# Side-chain substitutions in a minibinder against a short-chain dehydrogenase

An arginine projects from a helix at one end of the site on this target, a short-chain dehydrogenase from a Bdellovibrionales bacterium. Nearby lie an exposed strand edge and a partly nonpolar helical face. The 68-residue binder pairs its third strand with that edge and lays its first helix alongside. All structures and binding outcomes here come from computation, not measurement.

Target: MKILVVGGTQDFGKGLTEFFGDEAYGIGRTNGYDISNPTDVKRIVALSRDYQVVVVVAFCDDHQAELVEKLAVDWLERNHDGYLICLGSTAVYHVKYHRAPSMWSYLRAKEGLRLLGEYISHQTRKDEVKMRFTNIQVGNLDNEKSRKSKPHFKRGIQPSELGQVIHNLVHSPPHLCVHEMVLDIKQ

Starting binder: MDDEIREEALRLFDKFADVLEANGLIDEDDFTEEFFPEDDRRYTITYYDDDGGIFLRLTIDVRDLSRE

Residues numbered up to 68 below are the binder's; all higher numbers are the target's. Each variant is built on and compared with the working design, initially the starting binder.

## 1. Ile54→Tyr + Leu58→Lys + Arg63→Glu

Ile54 rests on target Val182 and Leu58 on Met181, while Arg63, in a loop, lies against Arg125, His175 and Cys177. Our model estimates that these substitutions greatly diminish binding. No reliable pose emerges. Charge beside Met181 and a shorter, acidic residue 63 could each disrupt packing.

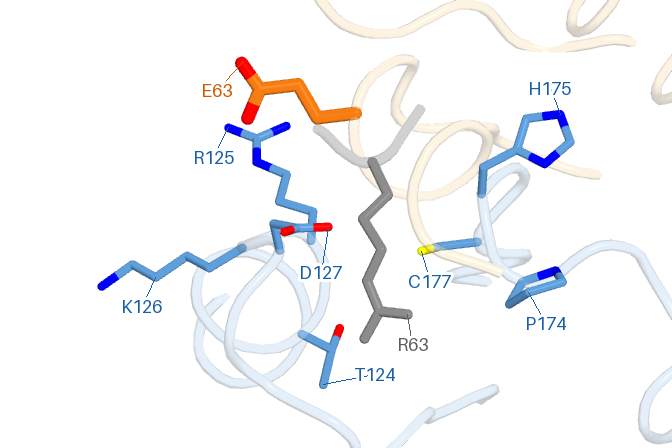
Arg63→Glu is overlaid on the earlier pose near Arg125, His175 and Cys177, with the old side chain gray, the new one orange and target residues blue. Only one of the repeated predictions is pictured each time, with dashes for its possible hydrogen bonds; the text counts only contacts that most of the models share.

## 2. Ile5→Leu + Arg42→Lys + Arg57→Glu

Ile5 grazes target His175 and Leu176, Arg42 forms a salt bridge with Glu118, and Arg57 pairs with Val182 on the strand edge. Predicted binding is diminished. Leu5 and Glu57 keep the old contacts, but Lys42 loses the bridge. Glu57 also brings negative charge near target Glu180, a possible penalty.

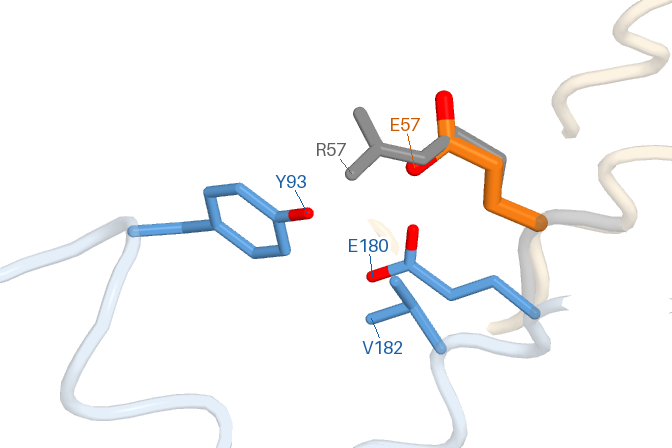
Arg57→Glu is shown with target Tyr93, Glu180 and Val182.

## 3. Leu12→Tyr + Arg57→Gln + Leu65→Phe

Leu12, in the helix, contacts target Ser172 and Leu176; Arg57 meets Val182, and Leu65 meets His175. In this model, the changes leave the binder much worse at binding. Tyr12 additionally reaches Pro173 and Val178, Phe65 adds Pro174, and Gln57 stays paired. These contacts do not explain the decline, although burying the tyrosine hydroxyl may be costly.

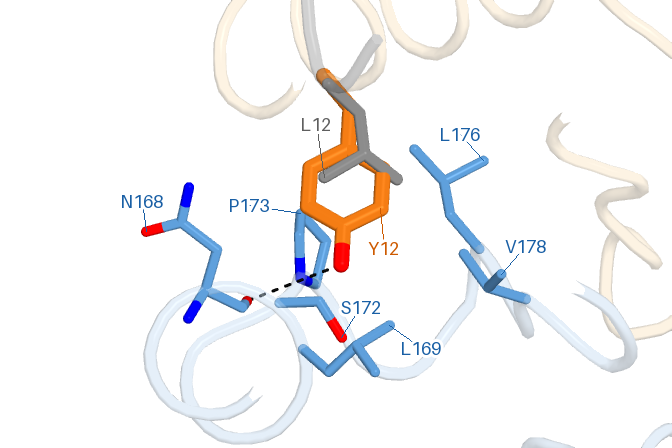
Leu12→Tyr is shown among target Ser172, Pro173, Leu176 and Val178.

## 4. Arg42→Lys + Leu56→Lys + Val62→Asn

Arg42 bridges to target Glu118, Leu56 lies against Met181, and Val62 brushes His175 and Leu176. With these substitutions, the binder is predicted to bind far less tightly. The model cannot place it with confidence. Two nonpolar residues of the pairing strand become polar, which plausibly harms both the interface and the binder's own core.

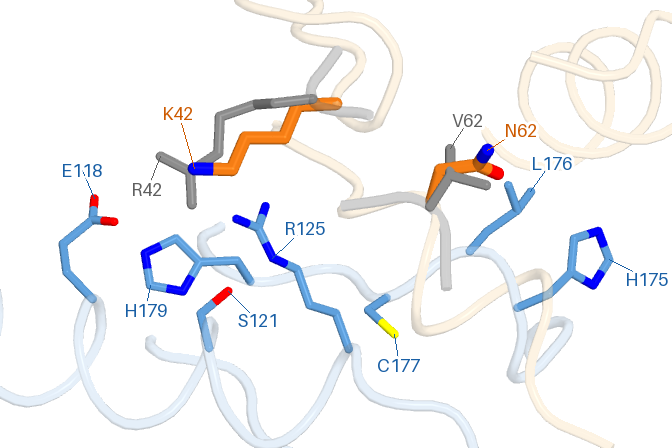
Arg42→Lys and Val62→Asn are overlaid on the earlier pose near target Glu118, Arg125 and Leu176.

## 5. Ala9→Tyr + Arg41→Lys + Asp64→Tyr

Ala9 only skims target Leu176. Arg41 sits near the like-charged Arg125, and Asp64 lightly touches Arg125 and Asp127. In this variant, the modelled association is weaker than in the working design. Tyr9 gains nothing, Lys41 leans on Arg125, and Tyr64 makes a backbone hydrogen bond to Asp127. The cause is unclear from these contacts.

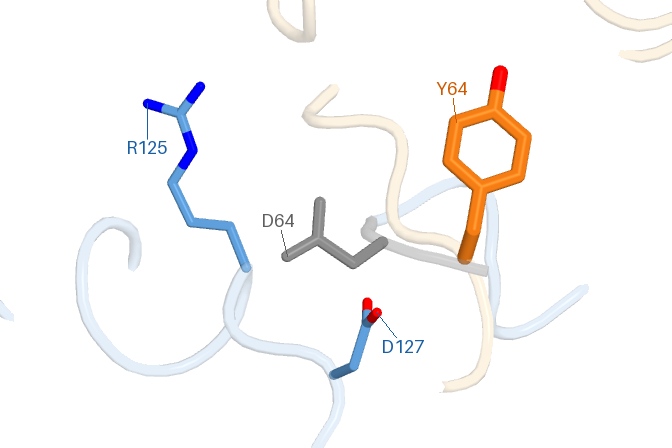
Asp64→Tyr is shown beside target Arg125 and Asp127.

## 6. Arg42→Asn + Thr59→Asn + Asp61→Met

Arg42 bridges to target Glu118. In the pairing strand, Thr59 bonds to the backbone of His179 and Glu180, while Asp61 bonds to Cys177 and touches Arg125. Against the working design, predicted affinity stays near baseline, so nothing is carried forward. Asn59 adds a hydrogen bond to Glu180, and Met61 spreads across Ser121, His122, Arg125 and His179. These gains may offset the lost bridge, or the bridge may matter little.

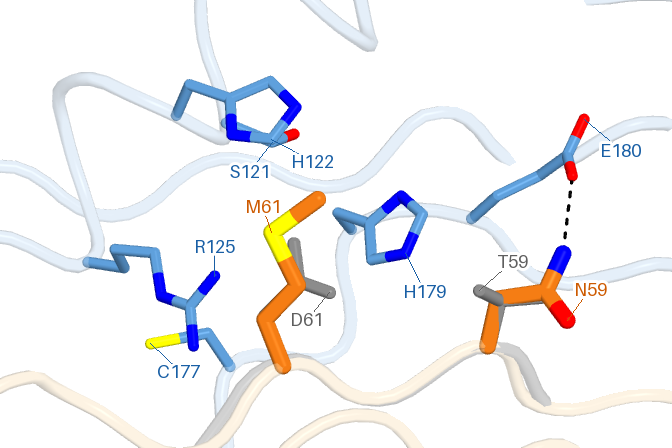
Asp61→Met and Thr59→Asn are shown with target His122, Arg125, His179 and Glu180.

## 7. Arg42→His + Ile54→Ser + Arg63→Asn

Arg42 engages target Glu118, Ile54 covers Val182, and Arg63 lies along His175 and Cys177. Our model estimates a large loss of binding. It finds no dependable pose. Serine and asparagine remove nonpolar surface from both ends of the pairing strand, a likely contributor.

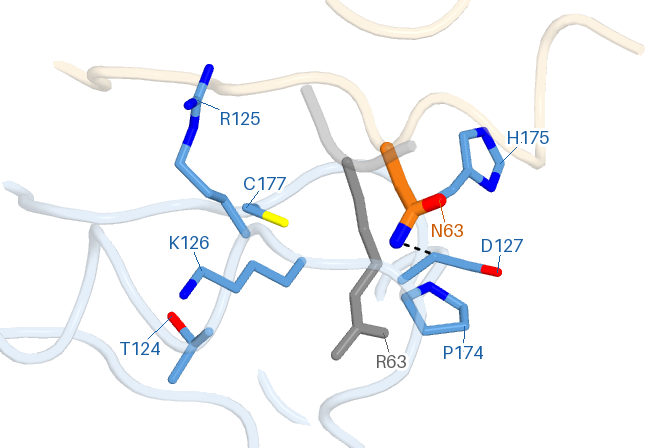
Arg63→Asn is shown near target Arg125, His175 and Cys177.

## 8. Arg42→Tyr + Ile54→Val + Leu56→Ala

Here Arg42, by target Glu118, is enlarged to a ring, while Ile54 on Val182 and Leu56 on Met181 are shortened. Predicted binding is sharply diminished. Tyr42 settles against Arg125 and His179, and Val54 keeps its partner, but Ala56 no longer reaches Met181. Together with variant 4, this suggests that position 56 needs nonpolar bulk.

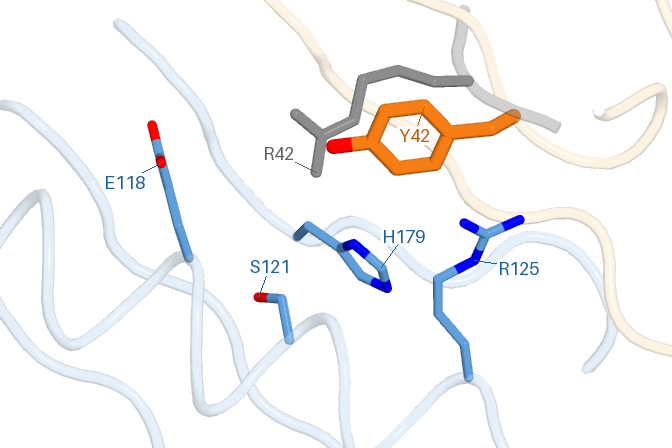
Arg42→Tyr is shown with target Glu118, Arg125 and His179.

## 9. Lys15→Gln + Ile60→Thr + Leu65→Ile

Lys15 has slight contact with target Asn168, Ile60 presses on Leu176, and Leu65 on His175. In this model, the variant is far worse at binding. Its position on the target is unresolved. Thr60 is a reasonable suspect, since it puts a hydroxyl into a hydrocarbon contact.

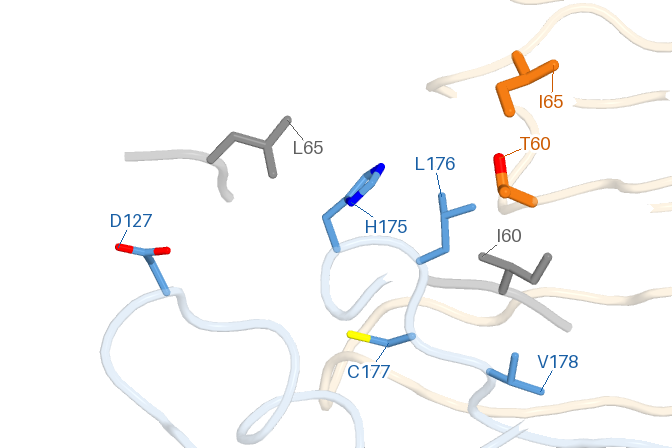
Leu65→Ile and Ile60→Thr are overlaid on the earlier pose beside target His175 and Leu176.

## 10. Glu8→Asn + Asp61→Asn + Arg63→Ile

Glu8 hydrogen-bonds to target His175, Asp61 touches Arg125, and Arg63 contacts both, as well as Cys177 and the Val129 backbone. With these changes, the binder is expected to bind about as tightly, and the working design stands. Asn8 loses its hydrogen bond, while Asn61 keeps the old contacts. Ile63 gives up Val129 but preserves the packing, implying that nonpolar surface here can serve without a positive charge.

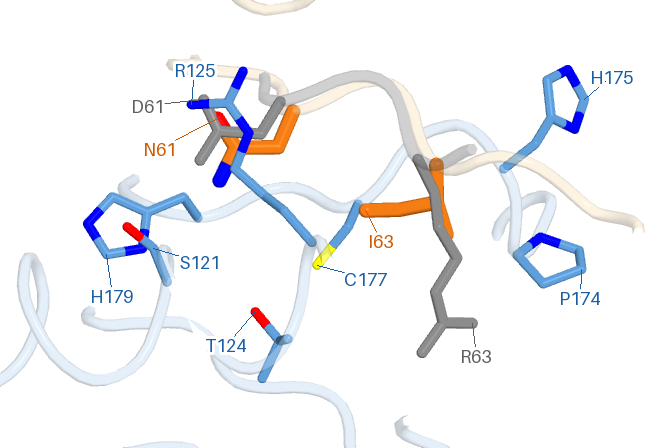
Arg63→Ile and Asp61→Asn are shown with target Arg125, His175 and Cys177.

## 11. Glu8→Leu + Leu20→Met + Arg63→Asn

Glu8 bonds to target His175, the helical Leu20 contacts Leu183, and Arg63 rests on His175 and Cys177. In this variant, the computed association is much weaker. No convincing complex forms. Asn63 recurs from variant 7 with different companions, which points to this short, polar side chain without isolating it.

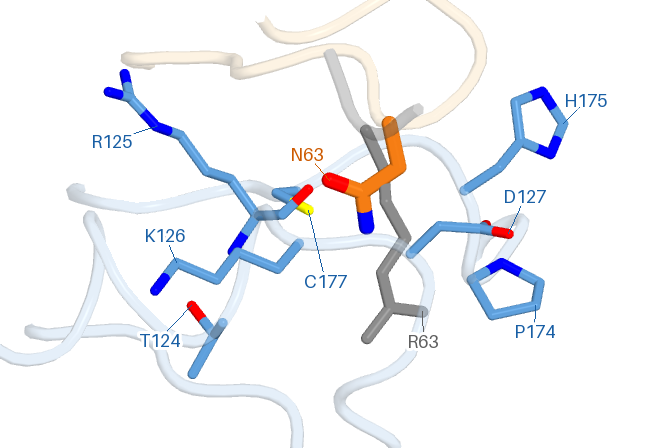
Arg63→Asn is shown beside target Thr124, Arg125, His175 and Cys177.

## 12. Leu25→Phe + Ile54→Val + Arg63→Glu

Leu25, just past the helix, touches target Arg155 and Ile185; Ile54 touches Val182, and Arg63 spans Arg125, His175 and Cys177. Relative to the working design, predicted affinity falls steeply. The pose is again uncertain. Glutamate may cover this patch poorly and face backbone carbonyls unfavorably, although Val54 has also appeared in an earlier large decline.

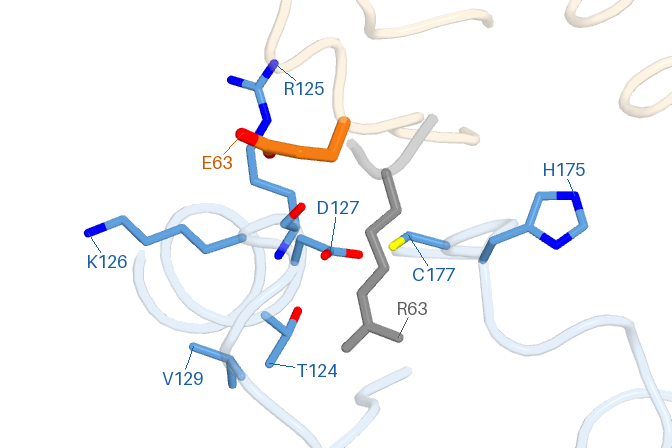
Arg63→Glu is shown with target Arg125, Val129, His175 and Cys177.

## 13. Lys15→Ser + Phe16→Met + Leu58→Ile

Lys15 skims target Asn168, Phe16 sits among Val165, Asn168, Leu169 and Met181, and Leu58 adjoins Met181. Our model estimates little change in binding, and the variant is not adopted. Ser15 hydrogen-bonds to Asn168, while Met16 and Ile58 keep their predecessors' partners. This patch apparently accepts nonpolar side chains of different shapes.

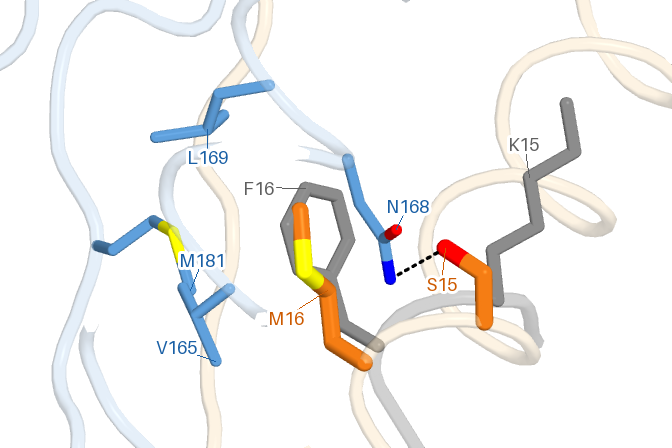
Phe16→Met and Lys15→Ser are shown with target Val165, Asn168, Leu169 and Met181.

## 14. Phe16→Met + Arg42→Leu + Arg63→Lys

Phe16 occupies the patch around target Val165 and Met181. Arg42 bridges to Glu118 but lies near Arg125, which Arg63 also touches. Predicted binding is enhanced, and this variant becomes the working design.

Met16 retains the patch, and Leu42 just reaches His179. Lys63 keeps its hold on His175 and Cys177 and hydrogen-bonds to the Thr124 backbone, as binder Arg41 now does to that of Arg125. Lysine offers both a hydrocarbon stem and a donor for backbone carbonyls. Less positive charge around Arg125 may also help, but no single substitution can be credited.

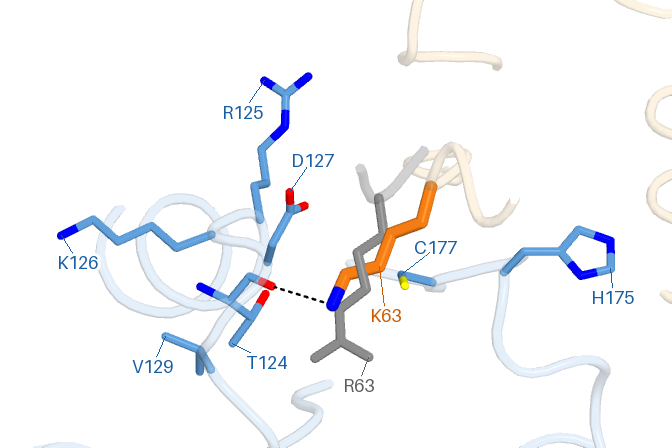
Arg63→Lys is shown with target Thr124, Val129, His175 and Cys177.

## 15. Arg41→Gln + Ile54→Arg + Asp61→Leu

In the new working design, Arg41 bonds to the backbone of target Arg125, Asp61 forms a salt bridge with its side chain, and Ile54 grazes Asp184. In this model, the substitutions make the binder worse at binding. Arg54 gains nothing, and Leu61 adds contact with Ser121 and His122. However, the Arg41 hydrogen bond and the bridges from Asp61 and Asp39 all disappear. Since uncharged residues at 61 were tolerated earlier, the combined loss may be what matters.

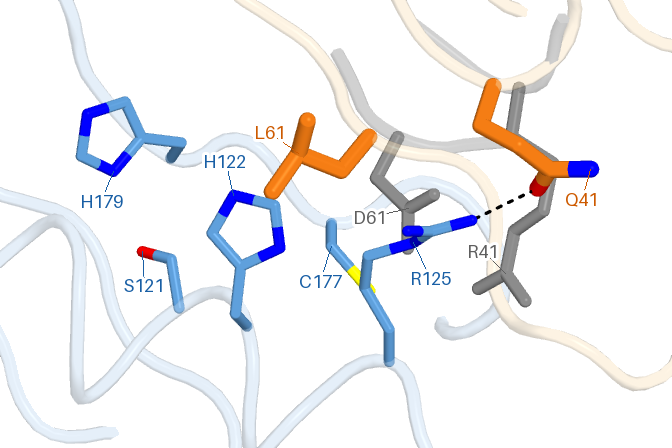
Asp61→Leu and Arg41→Gln are shown with target Ser121, His122 and Arg125.

## 16. Leu20→Phe + Arg41→Trp + Arg57→Lys

Leu20 contacts target Leu183, and Arg41 bonds to the Arg125 backbone. Arg57 now engages Tyr93 and Glu180 as well as Val182. With these changes, the binder is predicted to bind less tightly. Phe20 extends to Glu161 and Val165, but Trp41 scarcely touches Arg125, Lys57 keeps only Val182, and Asp39 loses its bridge. The extra packing seemingly cannot replace these polar interactions.

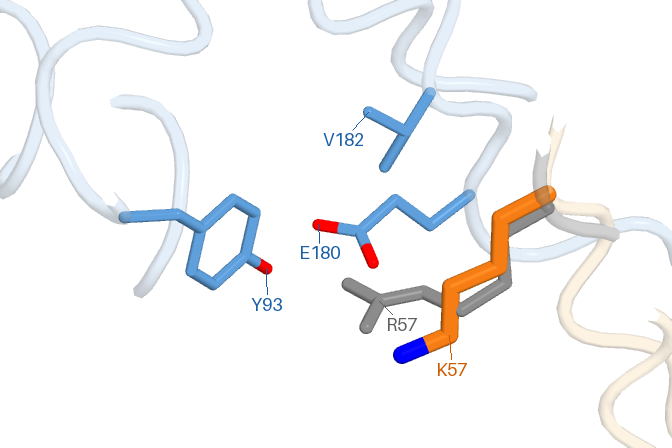
Arg57→Lys is shown with target Tyr93, Glu180 and Val182.

## 17. Leu12→Phe + Asn23→Leu + Phe55→Arg

Leu12 now touches only target Ser172, and Asn23 has no persistent partner. Phe55 lies on His94 and Val182 and pairs with Asp184. In this variant, the predicted association is stronger, making it the working design.

Phe12 reaches Leu169, Ser172, Leu176 and Val178, and Leu23 meets Glu161 and Gln164, although binder Val19 loses its contacts. Arg55 stays paired and adds a hydrogen bond to the Ile185 backbone, despite the nearby charge of Lys186. Phenylalanine may fill the nonpolar patch without the cost of the hydroxyl in variant 3, though neither variant isolates position 12.

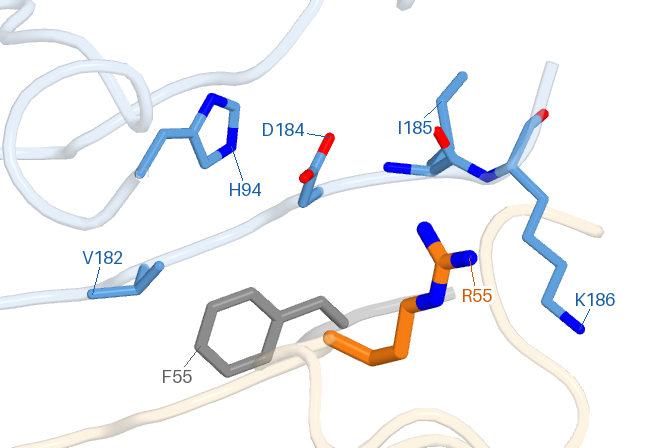
Phe55→Arg is shown with target His94, Asp184, Ile185 and Lys186.

## 18. Arg41→Val + Lys63→Ser + Arg67→Lys

Arg41 bonds to the backbone of target Arg125 and bridges to Asp127. Lys63 bonds to the backbones of Thr124, Lys126 and Val129 while lying on His175 and Cys177; Arg67 has no lasting contact. With the working design as baseline, computed affinity drops greatly. No trustworthy pose remains. Valine and serine are probably too short to sustain the interactions with this target loop.

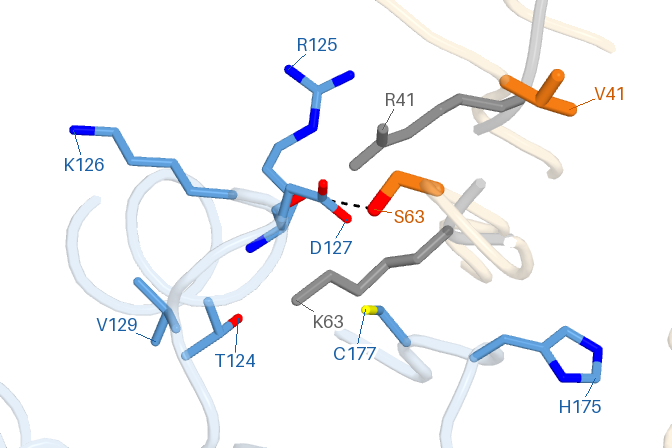
Lys63→Ser and Arg41→Val are shown with target Arg125, Asp127, His175 and Cys177.

## The resulting design

Variant 17 is the best overall, with a confidently modelled interface and predicted binding far better than at the start. It carries Phe16→Met + Arg42→Leu + Arg63→Lys and Leu12→Phe + Asn23→Leu + Phe55→Arg.

Final binder: MDDEIREEALRFFDKMADVLEALGLIDEDDFTEEFFPEDDRLYTITYYDDDGGIRLRLTIDVKDLSRE

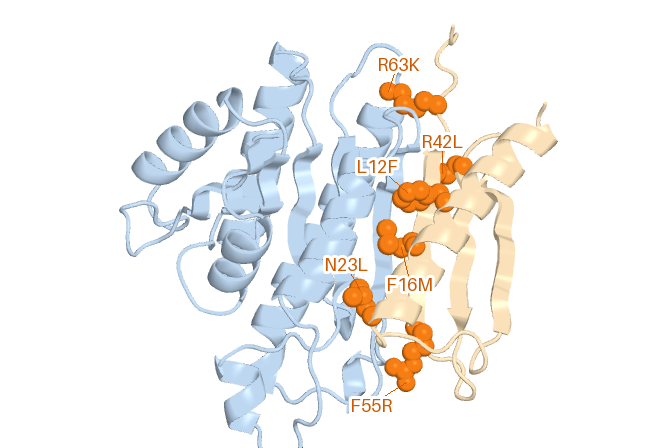
The final complex is shown with the target pale blue, the binder pale orange and the substituted side chains as orange spheres.

## What the predictions favor

Because substitutions were made in groups, these preferences are inferences. The predictions favor backbone pairing from binder positions 55, 57, 59, 61 and 63 along target His175 to Asp184, with nonpolar bulk kept at 54, 56, 58 and 60. On the binder's helix, they favor Phe12 near target Leu176 and Val178, methionine or phenylalanine at 16 near Met181, and leucines at 20 and 23.

Around target Arg125, they favor Asp39 and Asp61 as charge partners, Arg41 for the neighboring loop, and leucine at 42, where the Glu118 bridge appears dispensable. Position 63 needs hydrocarbon against His175 and Cys177, preferably with lysine's reach to the loop backbone. Arginine is favored at 55 and 57.

The predictions disfavor glutamate, asparagine or serine at 63, polar or shortened side chains at the strand's nonpolar positions, and replacement of Arg41 or Arg57. Added bulk is no guarantee of improvement, as several variants gain contacts while predicted binding declines.